The site on 5-hydroxyisourate hydrolase considered here is largely polar. Its loops and strands set acidic and basic side chains close together, with a few hydrophobic ones among them, so a binder must match a mixed pattern of charges while competing with water for hydrogen bonds.

Target sequence: MKKFFAFVLVLFFSAAISAQKKELYQLSSHILDITTGKPAPDVVIRLEQLSENNTWSLVSRKTTDANGRVGDFLPYGEIRHQGTYKLVFETAPYFKRQQRDSFYPWIEVVFAISDNQHYHVPITVSPFGYATYKGN

Starting antibody Fv: VH: QVQLVQSGAEVKKPGASVKVSCKASGYSFTSDGYHWVRQAPGQGLEWMGRIYVDEDTTKYAPRLQDRVTMTRDTSTSTVYMELSSLRSEDTAVYYCARTNNIEVLAYWGQGTTVTVSS VL: DVVMTQSPLSLPVTLGQPASISCKSSQSLLNEDGITYLHWFQQRPGQSPRRLIYKASNRVSGVPDRFSGSGSGTDFTLKISRVEAEDVGVYYCMQLLKVPGTFGQGTRLEIK

The two are predicted to dock like this:
Amino acid sequence: MKKFFAFVLVLFFSAAISAQKKELYQLSSHILDITTGKPAPDVVIRLEQLSENNTWSLVSRKTTDANGRVGDFLPYGEIRHQGTYKLVFETAPYFKRQQRDSFYPWIEVVFAISDNQHYHVPITVSPFGYATYKGN
Amino acid sequence: QVQLVQSGAEVKKPGASVKVSCKASGYSFTSDGYHWVRQAPGQGLEWMGRIYVDEDTTKYAPRLQDRVTMTRDTSTSTVYMELSSLRSEDTAVYYCARTNNIEVLAYWGQGTTVTVSS
Amino acid sequence: DVVMTQSPLSLPVTLGQPASISCKSSQSLLNEDGITYLHWFQQRPGQSPRRLIYKASNRVSGVPDRFSGSGSGTDFTLKISRVEAEDVGVYYCMQLLKVPGTFGQGTRLEIK
């Protein structure tokens, strides 16, 4: 009945974001495959930023680790990262490797960074649905 | 849209200090970095330092860090650059400029001429 | 400090002809985020500098498409495909990836 929401909440509470990475990197993400109950490893995630001429520019492209995580987007430093971003989750190859058809060729999540605090933008995914939530 | 208006020209003697203001309008004052860049007559551009108004944090060029102070007044949307122990080589036009994550030094003030002469 | 070296320092050009300005940095300007933090500015006579190109190759809104930037790592180029009279001025490359921010020496473009 509420397995999807309860599972998402448990994942957020049980997800151990490395404290070291949160001090070094401003943005992290995580992919949970809710149909298996397991993280989705080896999924490409692109981070893109909206430029002043309203085009998307690639910031970085990374791949989820064995725990379905990318913890090293947007390194802290002299460069400040306020702006409008999107994460592009290239989920179709992941499902195809598992011989599963998915409705989504990829999934995009648009969000804003408005300060210097850490942001966590996770996704839960199935072949025919997804959800996201702003974490910490 | 964003406008940066600087204080007027200054004439100073060696050993004095100067404080130049830069008032921002047309956009939120608190979220961006404000930089100071100077240009001696007939010379190129020299970065002096920057302030992030939201955190009240500064970084200065090492050549100037013992003599430069940058501050802000959020109530007037104004940033300041103060340069002490002035020398003749500090004669320059002093610019303020605003940076955000997309727009590195995208908005510049009109410049403030500071003349240091004995 | 990151040293920014421009060439040529003086660039006389015939109207309608192309112009090319080189900028070399003493350290890579490619950040961990995959972005190259090299910027180009124009200063017309008697005016404040204005930004032309940001992050190596992105043209600022309102800058004519005859301006283009390229390069990565330590070697960068600003090109003007057909120089017009309004392009007269001094051109600077600049980095702020590392403190202190640093500018190139400037390239003075003139119409001959």

Numbering runs sequentially along each chain rather than by an antibody scheme, and binder residues are marked VH or VL. All structures and binding outcomes here are computed predictions, not measurements. Each round mutates the current lead, which at first is the starting design.

## Round 1: VH Tyr52Gly

VH Tyr52, in CDR-H2, hydrogen-bonds to the backbone of target Glu78 and rests against Arg80. Versus the current lead, the Tyr52Gly variant is probably the weaker binder, and it is dropped. The model cannot place it reliably, so its contacts are unknown, but losing the side chain presumably removes both interactions.

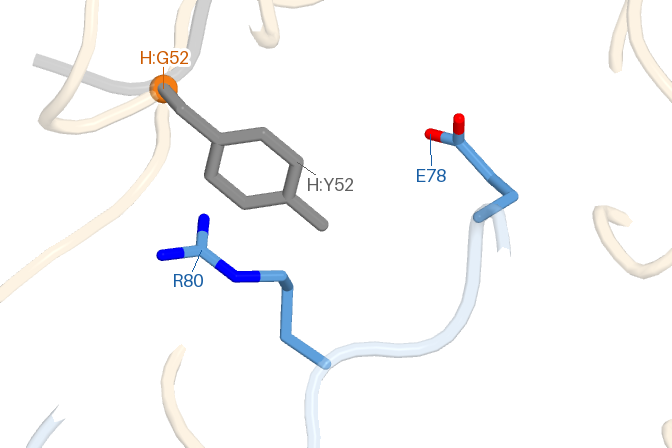
VH Tyr52Gly laid onto the earlier design's pose, with the old residue gray, the new one orange, and target Glu78 and Arg80 blue. Throughout, dashed lines are the polar contacts of just the one model drawn; the text counts only contacts that most of the models share.

## Round 2: VL Gly101His

VL Gly101, in CDR-L3, has no consistent contact with the target. Predicted binding improves after Gly101His, and the variant becomes the current lead. The histidine lies against target Glu78 and hydrogen-bonds to it, probably filling space that glycine leaves empty.

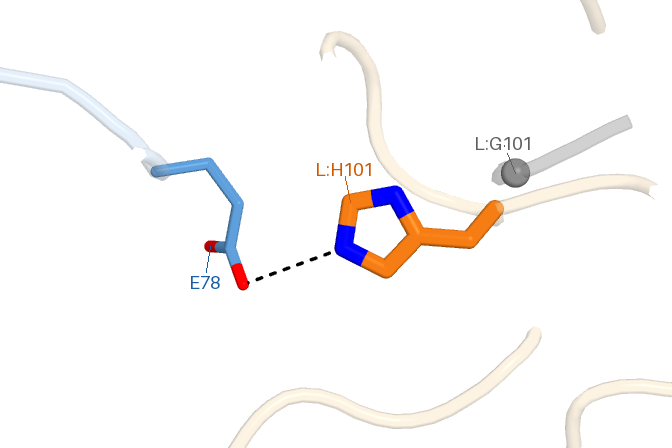
VL Gly101His beside target Glu78.

## Round 3: VL Val60Ala

VL Val60, in CDR-L2, only grazes target Glu52. In modelled binding, the Val60Ala variant is improved, and the mutation is kept. Alanine makes equally little contact, but the neighbouring VL Ser61 backbone now hydrogen-bonds to Glu52. Farther away, VL Glu32 bonds to target Tyr25 and VL Ile35 regains contact with target Val59. The smaller side chain may let the loop settle closer.

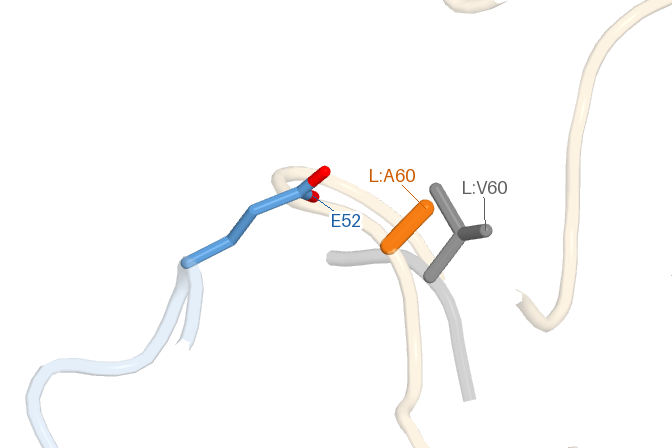
VL Val60Ala with target Glu52.

## Round 4: VH Tyr52Leu

Leucine replaces VH Tyr52, which engages the target's Glu78 backbone and Arg80. In this variant, recognition of the target is predicted to be far poorer, and the current lead stands. No dependable bound structure emerges. Leucine has neither a hydroxyl nor a flat ring, which suggests that hydrophobic bulk alone is insufficient.

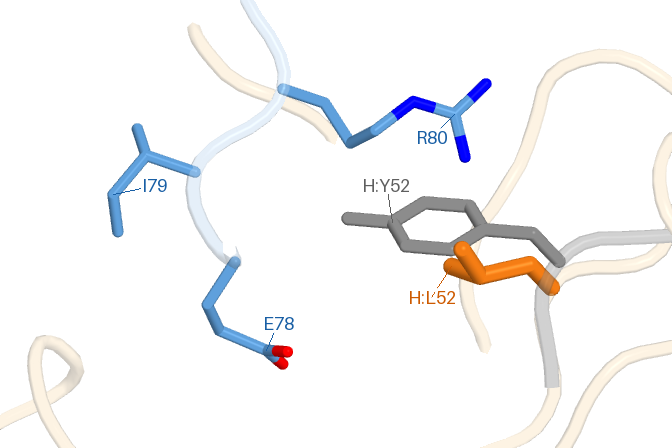
VH Tyr52Leu with target Glu78, Ile79 and Arg80.

## Round 5: VL Ile35Phe

VL Ile35, in CDR-L1, sits against target Val59. Compared with the current lead, the Ile35Phe variant is predicted to be the stronger binder, and it takes over. The ring keeps Val59 and also reaches target Gln49 and His81, so broader packing is the likely reason. Elsewhere, VH Ser31 loses a hydrogen bond to the target's Ser114 backbone, and VH Glu103 is no longer close to the like charge of target Glu52.

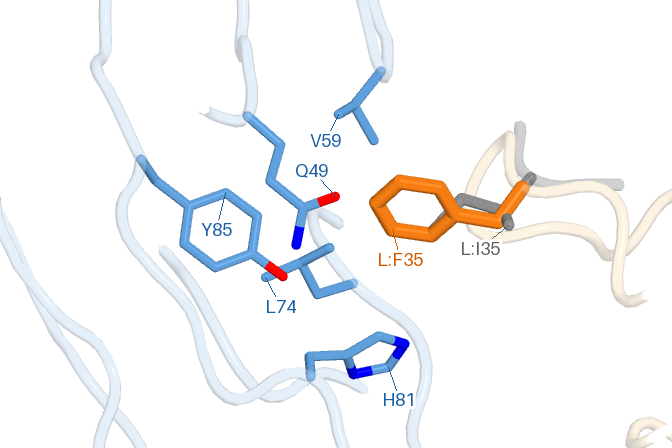
VL Ile35Phe among target Gln49, Val59, Leu74, His81 and Tyr85.

## Round 6: VL Tyr54His

The framework residue VL Tyr54 leans on target Glu52 and hydrogen-bonds to its backbone. Computed binding deteriorates after Tyr54His, so tyrosine stays. Histidine holds no lasting contact, probably because it is too short to reach as the tyrosine hydroxyl does.

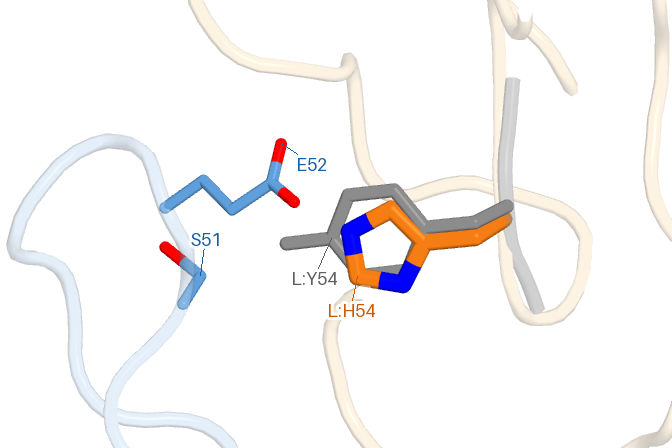
VL Tyr54His with target Ser51 and Glu52.

## Round 7: VL Tyr54Trp

Tryptophan now replaces the same tyrosine, with its packing and backbone bond at target Glu52. In predicted binding, this variant is severely impaired, and it is discarded. The indole lies against target Ser51 instead. VL Phe35, Arg59 and Leu96 lose their respective contacts with target His81, Asn53 and Ile79, although VH Ser31 gains bonds to target Arg80 and Ser114. The larger ring seems both to miss the tyrosine's bond and to displace VL.

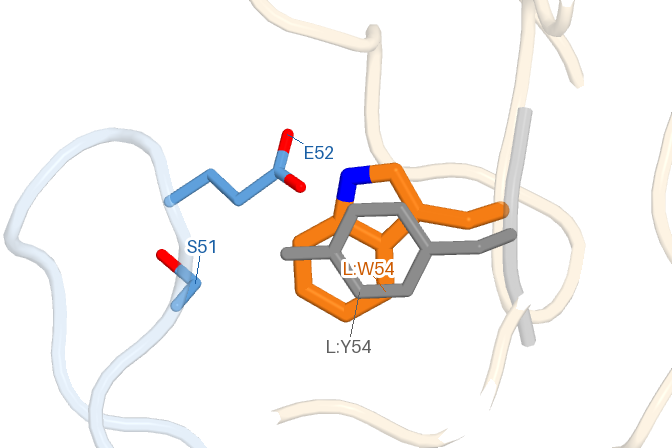
VL Tyr54Trp with target Ser51 and Glu52.

## Round 8: VH Tyr52Phe

This mutation takes only the hydroxyl from VH Tyr52, the partner of the target's Glu78 backbone and Arg80. Recognition is expected to be poorer in the variant, and it is set aside. The ring still meets Arg80, but the Glu78 bond disappears, as does the contact between VL Phe35 and target His81. The hydroxyl therefore appears to matter in its own right.

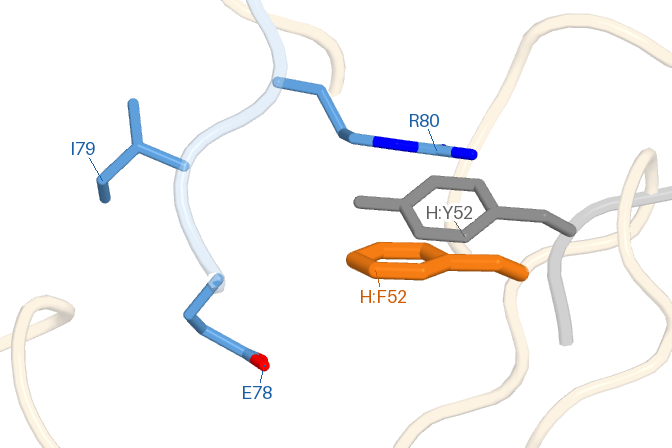
VH Tyr52Phe with target Glu78, Ile79 and Arg80.

## Round 9: VH Glu103Gly

VH Glu103, in CDR-H3, contacts target Ile79, Arg80 and Gln82 and hydrogen-bonds to the last. Against the current lead, the Glu103Gly variant is modelled as the stronger binder, and it is carried forward. Glycine merely brushes Ile79 and Arg80, while the VH Ser31 backbone gains a bond to Arg80. The contacts do not fully explain the result, though burying the carboxylate may cost more than its interactions repay.

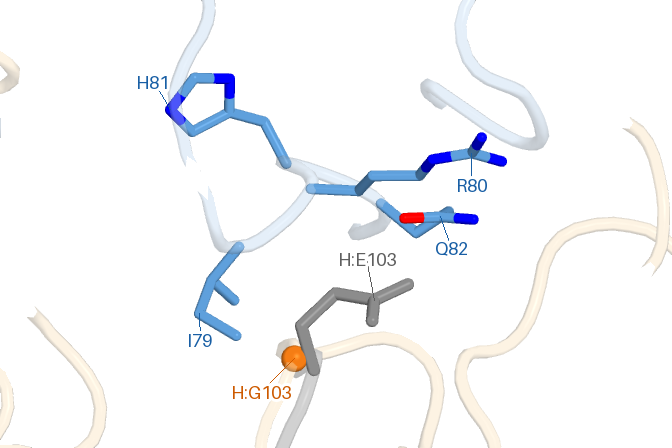
VH Glu103Gly with target Ile79, Arg80, His81 and Gln82.

## Round 10: VH Ile102Thr

VH Ile102, also in CDR-H3, puts a nonpolar side chain against target Glu52. Predicted binding improves after Ile102Thr, which joins the current lead. Threonine preserves the packing and adds a hydrogen bond to Glu52. A hydroxyl is probably a better neighbour for this acidic residue than hydrocarbon alone.

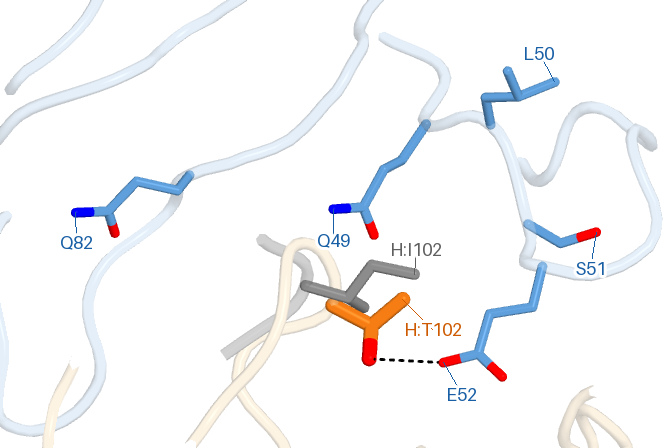
VH Ile102Thr with target Gln49, Leu50, Ser51, Glu52 and Gln82.

## Round 11: VL Leu96Val

VL Leu96, in CDR-L3, makes hydrophobic contact with target Ile79. In computed binding, the Leu96Val variant is essentially unchanged, and leucine is retained. The shorter valine hardly reaches Ile79, and hydrogen bonds from VL Lys55 to target Gln49 and from VL His101 to target Glu78 lapse. These interactions may contribute little.

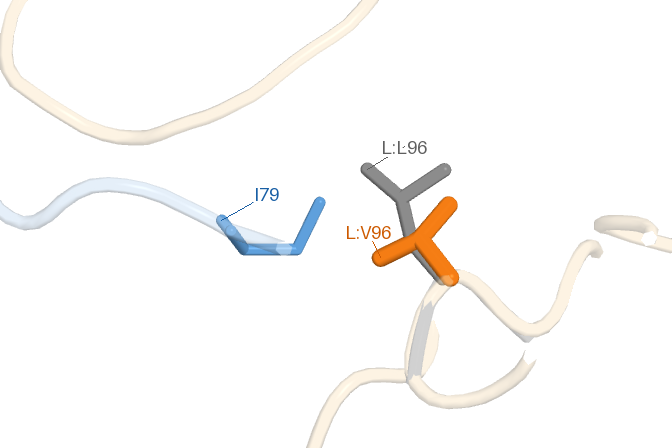
VL Leu96Val with target Ile79.

## Round 12: VH Tyr52Leu

Leucine again replaces VH Tyr52, which in the updated lead still bonds to the target's Glu78 backbone and lies on Arg80. Modelled recognition is poorer in the variant, so it is not kept. Leucine scarcely meets Arg80 and makes no Glu78 bond, and VH Ser31 loses its backbone bond to Arg80. This fits a need for both ring and hydroxyl.

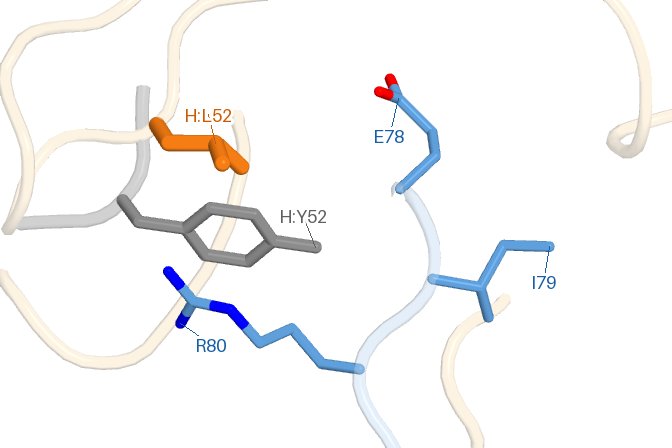
VH Tyr52Leu beside target Glu78, Ile79 and Arg80.

## Round 13: VH Asp54Asn

VH Asp54, in CDR-H2, forms a salt bridge with target Arg80. Versus the current lead, the Asp54Asn variant is expected to be the weaker binder, and aspartate stays. Asparagine is similar in size but makes no persistent contact, pointing to the negative charge as the useful feature.

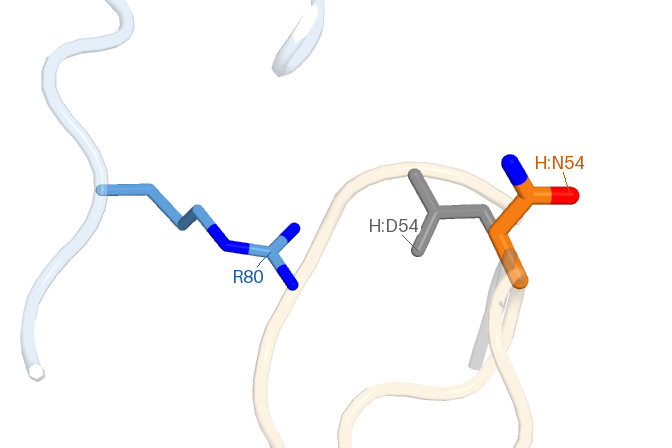
VH Asp54Asn with target Arg80.

## Round 14: VH Arg50His

VH Arg50, in CDR-H2, forms a salt bridge with target Glu78. Predicted binding deteriorates after Arg50His, and the mutation is dropped. Histidine only just reaches Glu78, which also loses its backbone bond with VH Tyr52 and both contacts with VL His101. The long, charged arginine probably helps hold Glu78 in place for these partners.

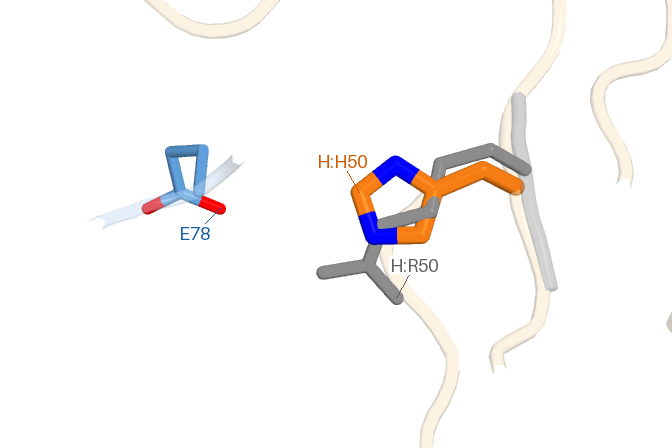
VH Arg50His with target Glu78.

## Round 15: VL Lys55Asn

VL Lys55, in CDR-L2, hydrogen-bonds to target Gln49. In modelled binding, the Lys55Asn variant is improved, and it becomes the current lead. Asparagine has only marginal contact with Gln49, and VL His101 loses its hydrogen bond to target Glu78. These changes in contact do not explain the gain.

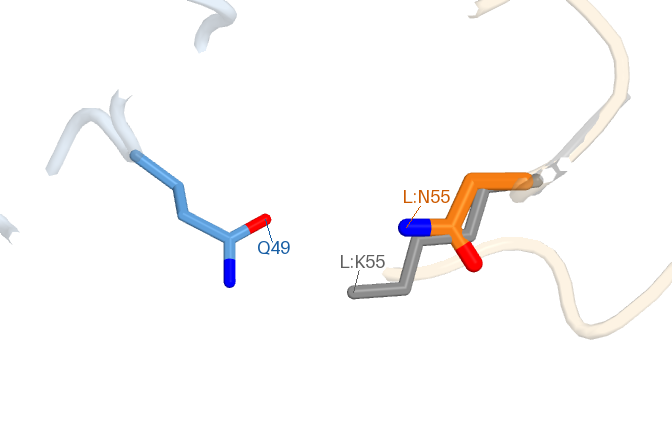
VL Lys55Asn with target Gln49.

## The resulting design

The best design overall carries VH Ile102Thr/Glu103Gly and VL Ile35Phe/Lys55Asn/Val60Ala/Gly101His. It is predicted to bind far better than the start, and its interface is modelled with confidence.

Final sequence: VH: QVQLVQSGAEVKKPGASVKVSCKASGYSFTSDGYHWVRQAPGQGLEWMGRIYVDEDTTKYAPRLQDRVTMTRDTSTSTVYMELSSLRSEDTAVYYCARTNNTGVLAYWGQGTTVTVSS VL: DVVMTQSPLSLPVTLGQPASISCKSSQSLLNEDGFTYLHWFQQRPGQSPRRLIYNASNRASGVPDRFSGSGSGTDFTLKISRVEAEDVGVYYCMQLLKVPHTFGQGTRLEIK

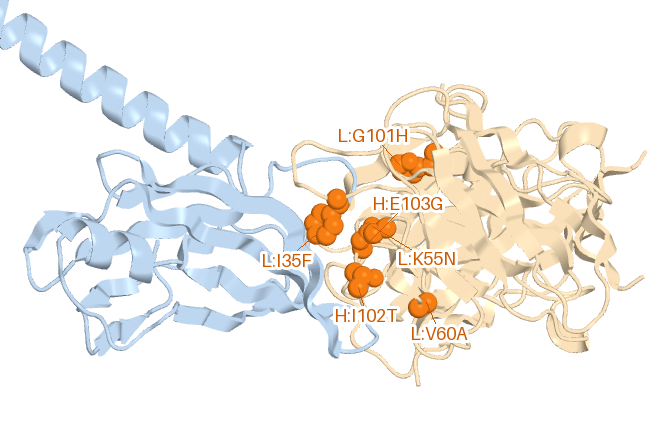
The final complex, with the target pale blue, the binder pale orange, and side chains that differ from the start as orange spheres.

## What the target wants

The predictions favor complementary charges around the target's Glu78 and Arg80. VH Arg50 and Lys59 pair with the glutamate, VH Asp54 and Glu55 pair with the arginine, and VH Tyr52 spans both with its ring and hydroxyl. Target Glu52 is a second polar anchor, met by a salt bridge from VL Arg51 and by hydrogen bonds from VL Tyr54, the VL Ser61 backbone, VH Asn100 and VH Thr102.

Around these anchors, the models prefer phenylalanine at VL 35, which ends up covering target Gln49, Val59, His81 and Tyr85, and histidine at VL 101 against target Glu78. They also favor small residues at VH 103 and VL 60 and, for unclear reasons, asparagine at VL 55. VL 96 accepts leucine or valine.

The predictions argue against removing the charge at VH 50 or VH 54, and against replacing VH Tyr52 or VL Tyr54. Even the other aromatic residues tried there lose the hydrogen bond that tyrosine makes to the target's backbone.